Interviewer: The target is bacterial adenylosuccinate synthetase, an enzyme of AMP synthesis.

Its sequence: MTDFVLTKLDVLTGLDQIPVCVAYDVDGTRVDEVPVNQSDFHHATPIYENFPGWREDITGARSFDDLPANAQKYVLALEAMSGARFSAIGVGPARDAIVVRHELV

The starting minibinder, 89 residues long: SSLPMRALIVSVDGEPVLMLGSITYEDFLAVSPAPRLYGAKRPPTREEVERVLELHDRMVEAARREPEGLERNPEFNAALDEMMRIASQ

Folding the sequences together gives this model.
């Protein structure tokens, strides 16, 4: 299992749909990274997955359960899609605006 | 794809877009003609993007080692502070 950190979740507040770039189309082939030194002759096109957004102010959230339903679904969908767990979720500019997931292992 | 899983919010035409996966600088460049770290006033250098990705890896490592009390972990907080500083330039 791979952990990772999602920062700035609060900047997504107010979007109807949240685009996530999860791969690239390179000459008809889906890849998870762009080849080096191909900029002149190859074009990588982002592949997006869209998720419904939320409008609630989340900057005061301090637990996962404090997040709006769509924000919870968004985090869980990213985990399912990536096969990883978010260890920490940044929800605002304050130093303590961090949601720590209880079971990170 | 041997790189750690990373999450990076990028500005594409003023809109936030999440990048998720084994992100390289080349991936960042490919997301739009003029990508920025979200919140930044200018496009980043290669060094700035690679530093942000390294800082993300450090934060993940800290979370794996000390999952309880992470918000009080000085290594985690230092990495987060530097990441946010770079992303706001």
């Amino acid at each position: 299992m791979t952990d990772f950190v999602l920062t700035k979740l609060d900047v997504l507040t107010g979007l109807d749909q949240i685009p996530v770039c999860v791969a690239y189309d390179v000459d008809g082939t889906r890849v998870d990274e762009v080849p080096v030194n191909q900029s002149d002759f190859h074009h990588a096109t982002p592949i997006y997955e869209n998720f419904p957004g939320w409008r609630e102010d989340i900057t005061g959230a301090r637990s996962f359960d404090d997040l709006p339903a769509n924000a919870q679904k968004y985090v869980l969908a990213l985990e399912a899609m990536s096969g990883a767990r978010f260890s920490a979720i940044g929800v605002g500019p304050a130093r303590d605006a961090i949601v720590v997931r209880h079971e990170l292992v | 794809s041997s790189l750690p899983m990373r999450a990076l919010i990028v500005s594409v035409d003023g809109e936030p877009v999440l990048m998720l996966g084994s992100i390289t600088y080349e991936d960042f460049l490919a997301v739009s003609p003029a990508p920025r770290l979200y919140g930044a006033k200018r496009p980043p250098t290669r060094e700035e993007v690679e530093r942000v990705l390294e800082l993300h890896d450090r934060m993940v490592e800290a979370a794996r080692r000390e999952p309880e009390g992470l918000e009080r972990n000085p290594e985690f907080n230092a990495a987060l502070d530097e990441m946010m500083r770079i992303a706001s330039q």

What is the site like?

Designer: It combines an exposed strand edge at target Pro19 and Cys21 with hydrophobic surface around target Phe4 and Leu78. The binder's second strand pairs with that edge, and its three helices reach neighbouring surfaces. All structures and outcomes here are computed, not measured. Each trial edits the binder's running best.

Interviewer: What does p.Asp27His/p.Tyr38Glu do?

Designer: Asp27, in the first helix, touches target Tyr24 and hydrogen-bonds to Val34's backbone; loop residue Tyr38 meets target Lys8 and Val11. The variant is a far poorer predicted binder, with no reliable placement. Either set of contacts may matter.

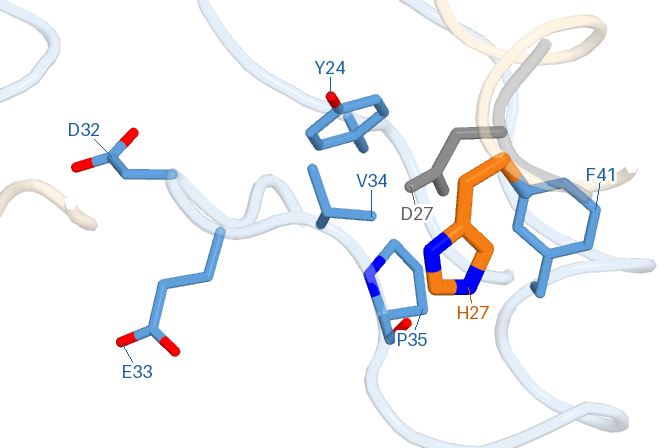
Close-up of p.Asp27His (old side chain gray, new orange), with target residues including Tyr24 and Val34 in blue. Each close-up shows one of several predicted models, with close polar atoms joined by dashes; a bond that most other predictions lack is treated as absent in the text.

Interviewer: And p.Val60Leu/p.Ala87Tyr?

Designer: Val60, in the second helix, rests against target Asp3, Phe4 and Val5; Ala87, in the third, grazes target Lys8. The edits are predicted to impair binding severely. No convincing complex forms, perhaps because both add bulk.

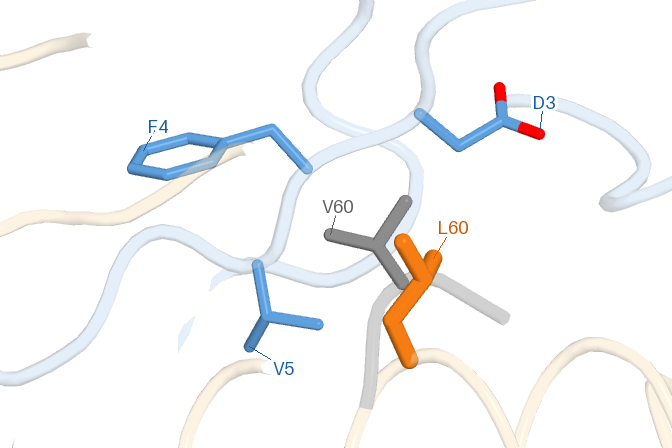
p.Val60Leu beside target Asp3, Phe4 and Val5.

Interviewer: What about p.Glu15Ile/p.Glu71Met?

Designer: Strand residue Glu15 skims target Leu15, and loop residue Glu71 skims target Val100. Predicted binding is essentially unchanged, so the start remains the running best. Met71 reaches target Asp96 and Ile98, while Ile15 has no lasting partner.

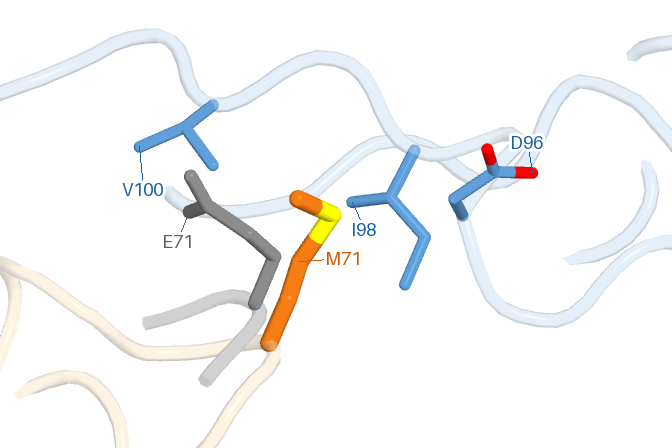
p.Glu71Met with target Asp96, Ile98 and Val100.

Interviewer: How does p.Ala7Arg/p.Glu66Asp fare?

Designer: Ala7, on the first strand, touches target Phe4; loop residue Glu66 has no regular contact. This is a much poorer predicted binder, with an uncertain pose. Long, charged arginine probably suits that hydrophobic surface badly.

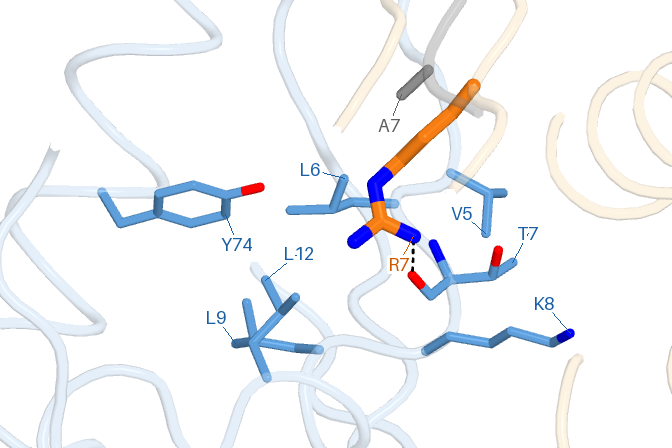
p.Ala7Arg near target Val5, Leu6 and Lys8.

Interviewer: And p.Ala30Leu/p.Asp81Glu?

Designer: Both are helical: Ala30 lies against target Tyr24, and Asp81 brushes target Arg95. The pair is predicted to impair binding greatly, leaving no dependable pose. Leucine may crowd the tyrosine.

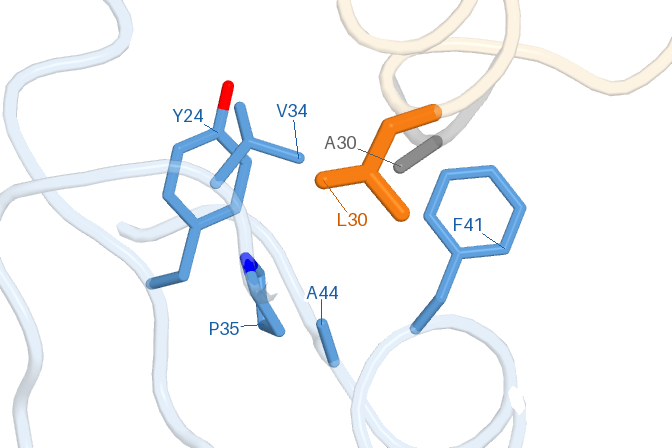
p.Ala30Leu among target Tyr24, Val34 and Ala44.

Interviewer: What happens with p.Leu18Phe/p.Ala63Ser?

Designer: Leu18 pairs with the strand edge and contacts target Leu6, Val20 and Leu78; helical Ala63 grazes target Ser87. The result is a far poorer predicted binder that cannot be placed reliably. A rigid ring may not fit leucine's space.

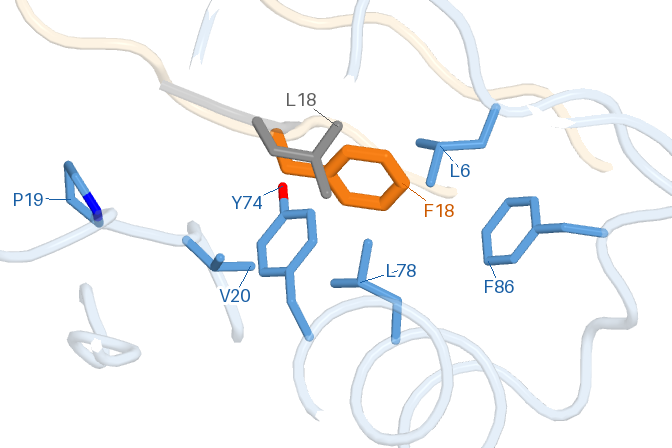
p.Leu18Phe among target Leu6, Val20 and Leu78.

Interviewer: And p.Ser22Pro/p.Glu71Arg?

Designer: These loop residues only brush target Glu33 and Val100, respectively. The edits are predicted to improve binding, and both enter the running best. Pro22 settles against target Glu33, while Arg71 hydrogen-bonds to the backbone of target Arg62 and Ile98. A stiffer loop, the new bonds or both could contribute.

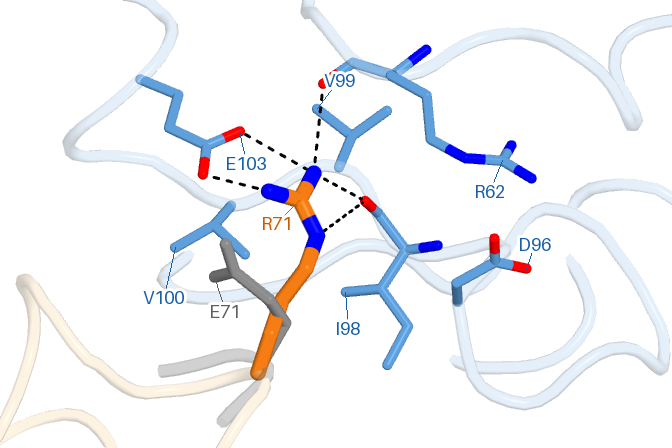
p.Glu71Arg with target Arg62, Asp96 and Ile98.

Interviewer: What about p.Arg6Ile/p.Ala30His?

Designer: Strand residue Arg6 skims target Phe4, and Ala30 touches target Tyr24. This makes a much poorer predicted binder, without a trustworthy pose. Crowding at binder position 30 is again plausible.

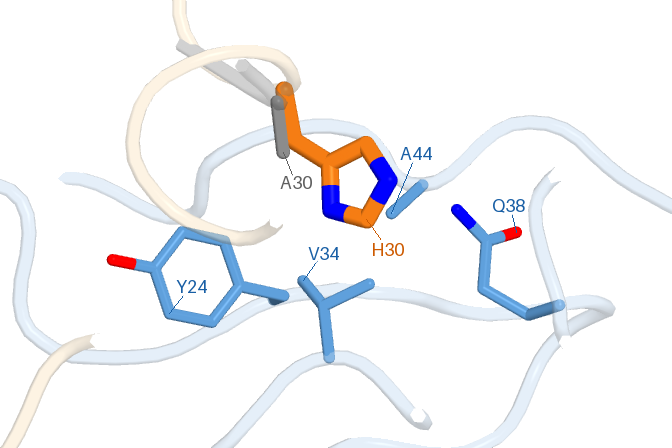
p.Ala30His overlaid on the earlier pose, near target Tyr24 and Ala44.

Interviewer: How about p.Ala7Trp/p.Arg64Lys?

Designer: Ala7 meets target Phe4; helical Arg64 grazes target Met1 and Asp3. The variant is a poorer predicted binder. Trp7 reaches target Val5, Leu6, Thr7 and Phe86, while Lys64 has no stable partner. Binder Leu20 loses target Phe4, and binder Tyr38 its hydrogen bond to target Lys8, suggesting that the large ring displaces existing contacts.

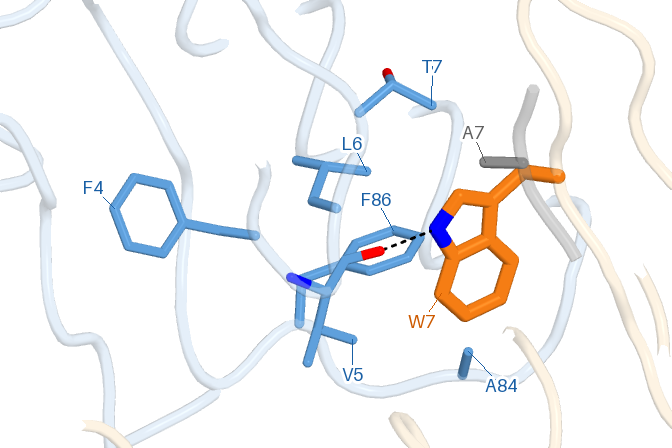
p.Ala7Trp among target Phe4, Val5 and Phe86.

Interviewer: And p.Leu20Val/p.His56Asp?

Designer: Strand residue Leu20 contacts target Phe4, Val20 and Leu78; helical His56 hydrogen-bonds to target Val5's backbone. Together the edits are predicted to impair binding. The new valine keeps the strand pairing but misses target Leu78, and Asp56 scarcely reaches target Val5. Both may be too short.

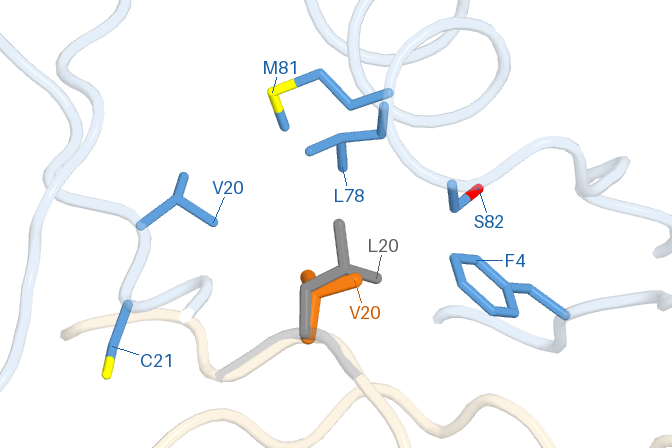
p.Leu20Val with target Phe4, Val20 and Leu78.

Interviewer: What does p.Pro16Ser/p.Leu20Tyr do?

Designer: Pro16, on the pairing strand, touches target Leu12 and Leu15; Leu20 covers the hydrophobic patch. They give way to a far poorer predicted binder with no settled placement. Hydroxyls on nonpolar surface, or tyrosine's bulk, could be responsible.

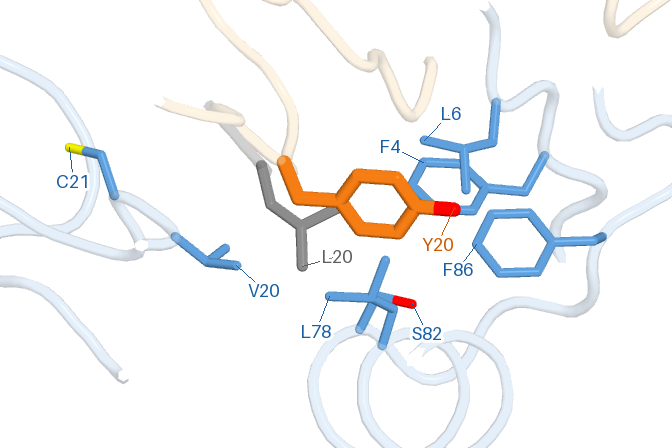
p.Leu20Tyr overlaid on the earlier pose, near target Phe4 and Leu78.

Interviewer: And p.Ser1Asn/p.Glu15Phe?

Designer: Terminal Ser1 hydrogen-bonds to target Glu33; Glu15 skims target Leu15. Predicted binding is heavily impaired, and the pose is uncertain. These modest contacts hardly explain so large a drop.

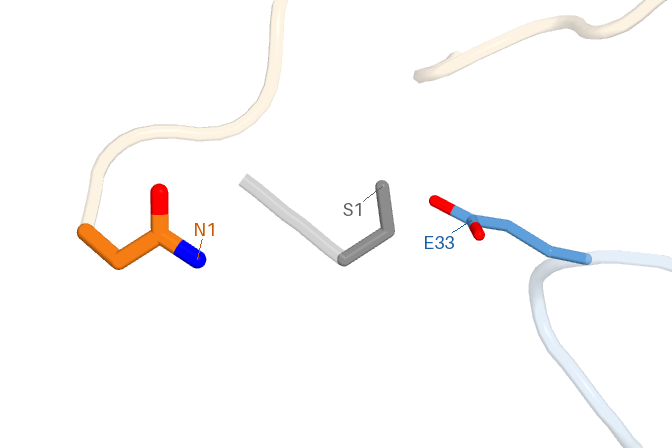
p.Ser1Asn overlaid on the earlier pose, beside target Glu33.

Interviewer: What about p.Ser1Arg/p.Arg6Met?

Designer: Ser1 has that same bond, and Arg6 lightly touches target Phe4. This too is a much poorer predicted binder, lacking a reliable pose. Either original residue may matter, but neither is edited alone.

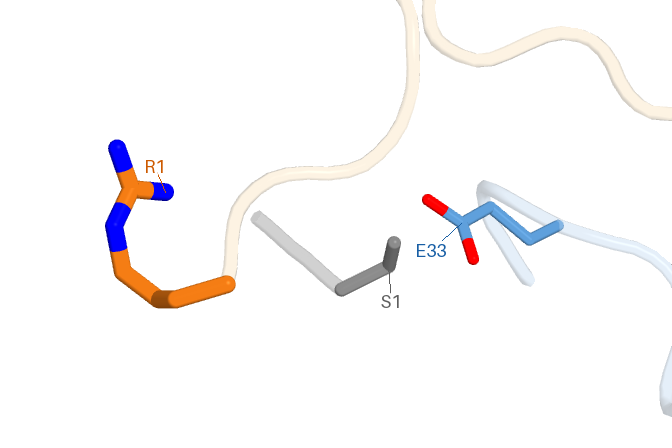
p.Ser1Arg overlaid on the earlier pose, beside target Glu33.

Interviewer: And p.Glu26Tyr/p.Arg64Val?

Designer: Glu26, in the first helix, lies against target Val34 and Val36; Arg64 grazes target Met1 and Asp3. The pair is predicted to impair binding sharply. With no credible complex, the cause stays unclear.

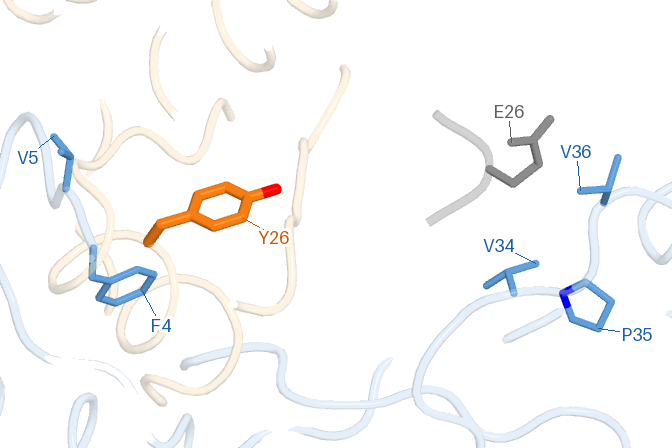
p.Glu26Tyr overlaid on the earlier pose, near target Val34 and Val36.

Interviewer: How does p.Asp27Ser/p.Val60Ala fare?

Designer: Asp27 engages target Tyr24 and Val34; Val60 meets target Asp3, Phe4 and Val5. This better predicted binder becomes the running best. Ser27 keeps only target Tyr24, Ala60 only target Phe4, and binder Met5 and His56 shed contacts. However, binder Ala7, Leu20 and Ala30 gain target Phe86, Met81 and Ala44, respectively. Smaller side chains may let the binder settle differently.

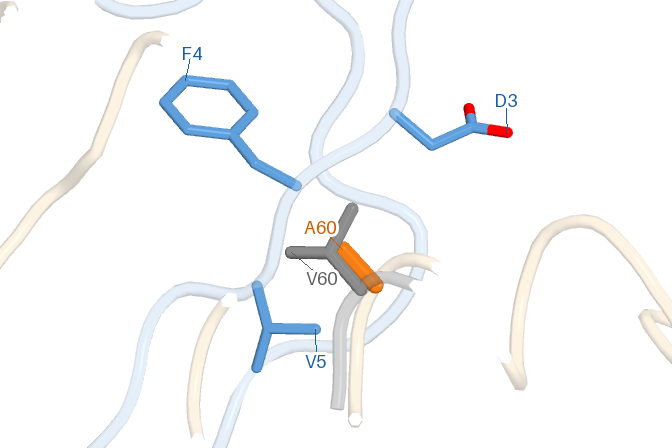
p.Val60Ala beside target Asp3, Phe4 and Val5.

Interviewer: And p.Ala40Ser/p.Met84Glu?

Designer: Loop residue Ala40 has no regular partner; Met84, in the third helix, touches target Lys8. Predicted binding improves, and both edits carry forward. Neither new residue holds a target contact, but binder Asn77 gains a hydrogen bond to target Arg95, and binder Arg71 leans on target Asp96. The benefit may be indirect.

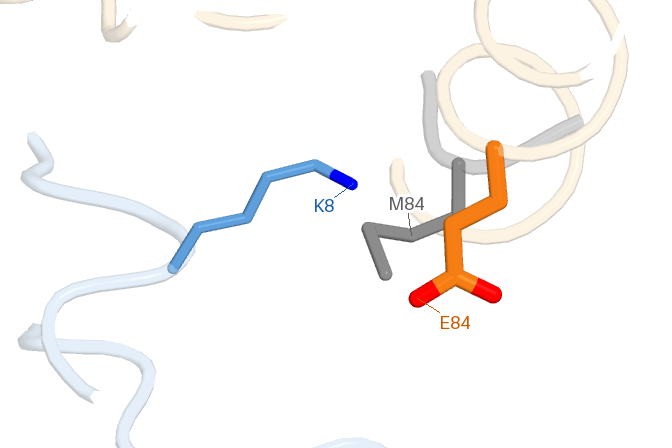
p.Met84Glu near target Lys8.

Interviewer: What happens with p.Pro22Lys/p.His56Tyr?

Designer: Pro22 now touches target Asp32 and Glu33, and His56 hydrogen-bonds to target Thr7. The edits are predicted to impair binding. Lys22 forms a salt bridge with target Glu33 and Tyr56 bonds to target Val5's backbone, but binder Ala7, Leu70 and Arg71 lose contacts, which may outweigh those gains.

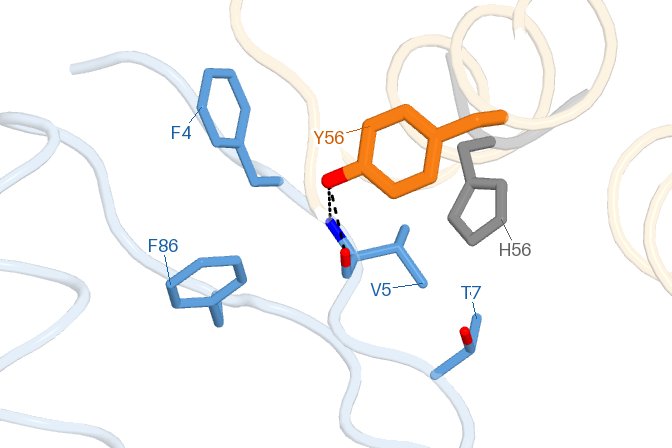
p.His56Tyr with target Val5 and Thr7.

Interviewer: And p.Met5Leu/p.Ala30Glu?

Designer: Loop residue Met5 contacts target Phe4, Ser82 and Ala84; Ala30 meets target Tyr24 and Ala44. The variant is a poorer predicted binder. Leu5 misses target Ala84, and Glu30 trades target Tyr24 for Val34 and a bond to Ala44's backbone. Binder Glu26 and Val31 lose contacts, suggesting a nudged helix.

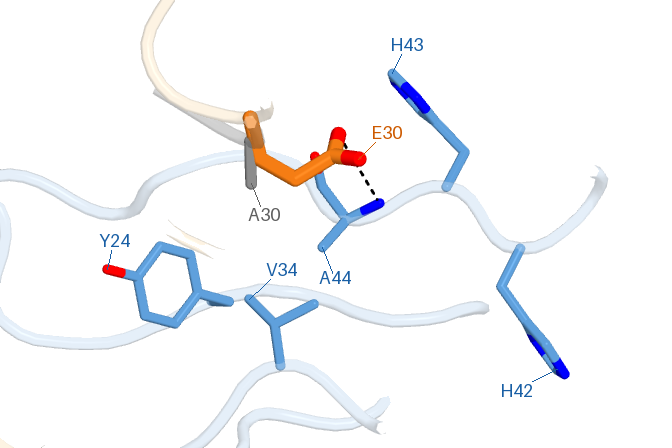
p.Ala30Glu among target Tyr24, Val34 and Ala44.

Interviewer: Which design is best overall?

Designer: The one carrying p.Ser22Pro/p.Asp27Ser/p.Ala40Ser/p.Val60Ala/p.Glu71Arg/p.Met84Glu, a far better predicted binder than the start, with a confidently modelled interface.

Its sequence: SSLPMRALIVSVDGEPVLMLGPITYESFLAVSPAPRLYGSKRPPTREEVERVLELHDRMAEAARREPEGLRRNPEFNAALDEMERIASQ

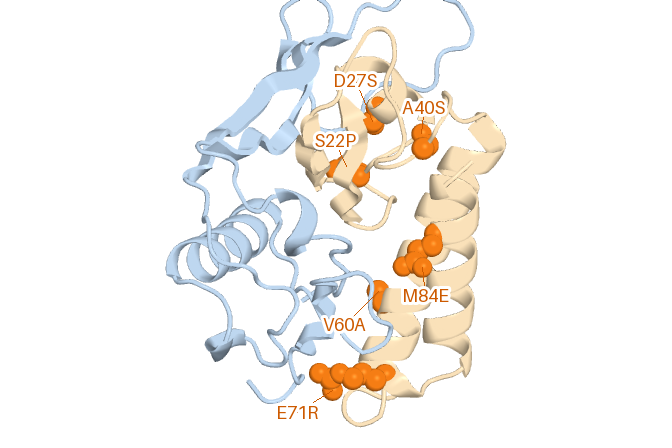
The whole final complex, target pale blue and binder pale orange, with side chains changed from the start as orange spheres.

Interviewer: What does this target want from a binder?

Designer: The predictions favor a strand paired with target Pro19 and Cys21, with leucines at binder positions 18 and 20 covering the hydrophobic patch. Around it, they favor small binder residues: alanine at 7, 30 and 60, and serine at 27. The preferred binder also has proline at 22, hydrogen bonds from Ser1 and His56, and arginine at 71 reaching the target's backbone.

They disfavor bulk at binder positions 7 and 30, aromatic rings at 18 and 20, and new contacts made at the expense of existing ones. Since the edits come in pairs, each single-position preference remains an inference.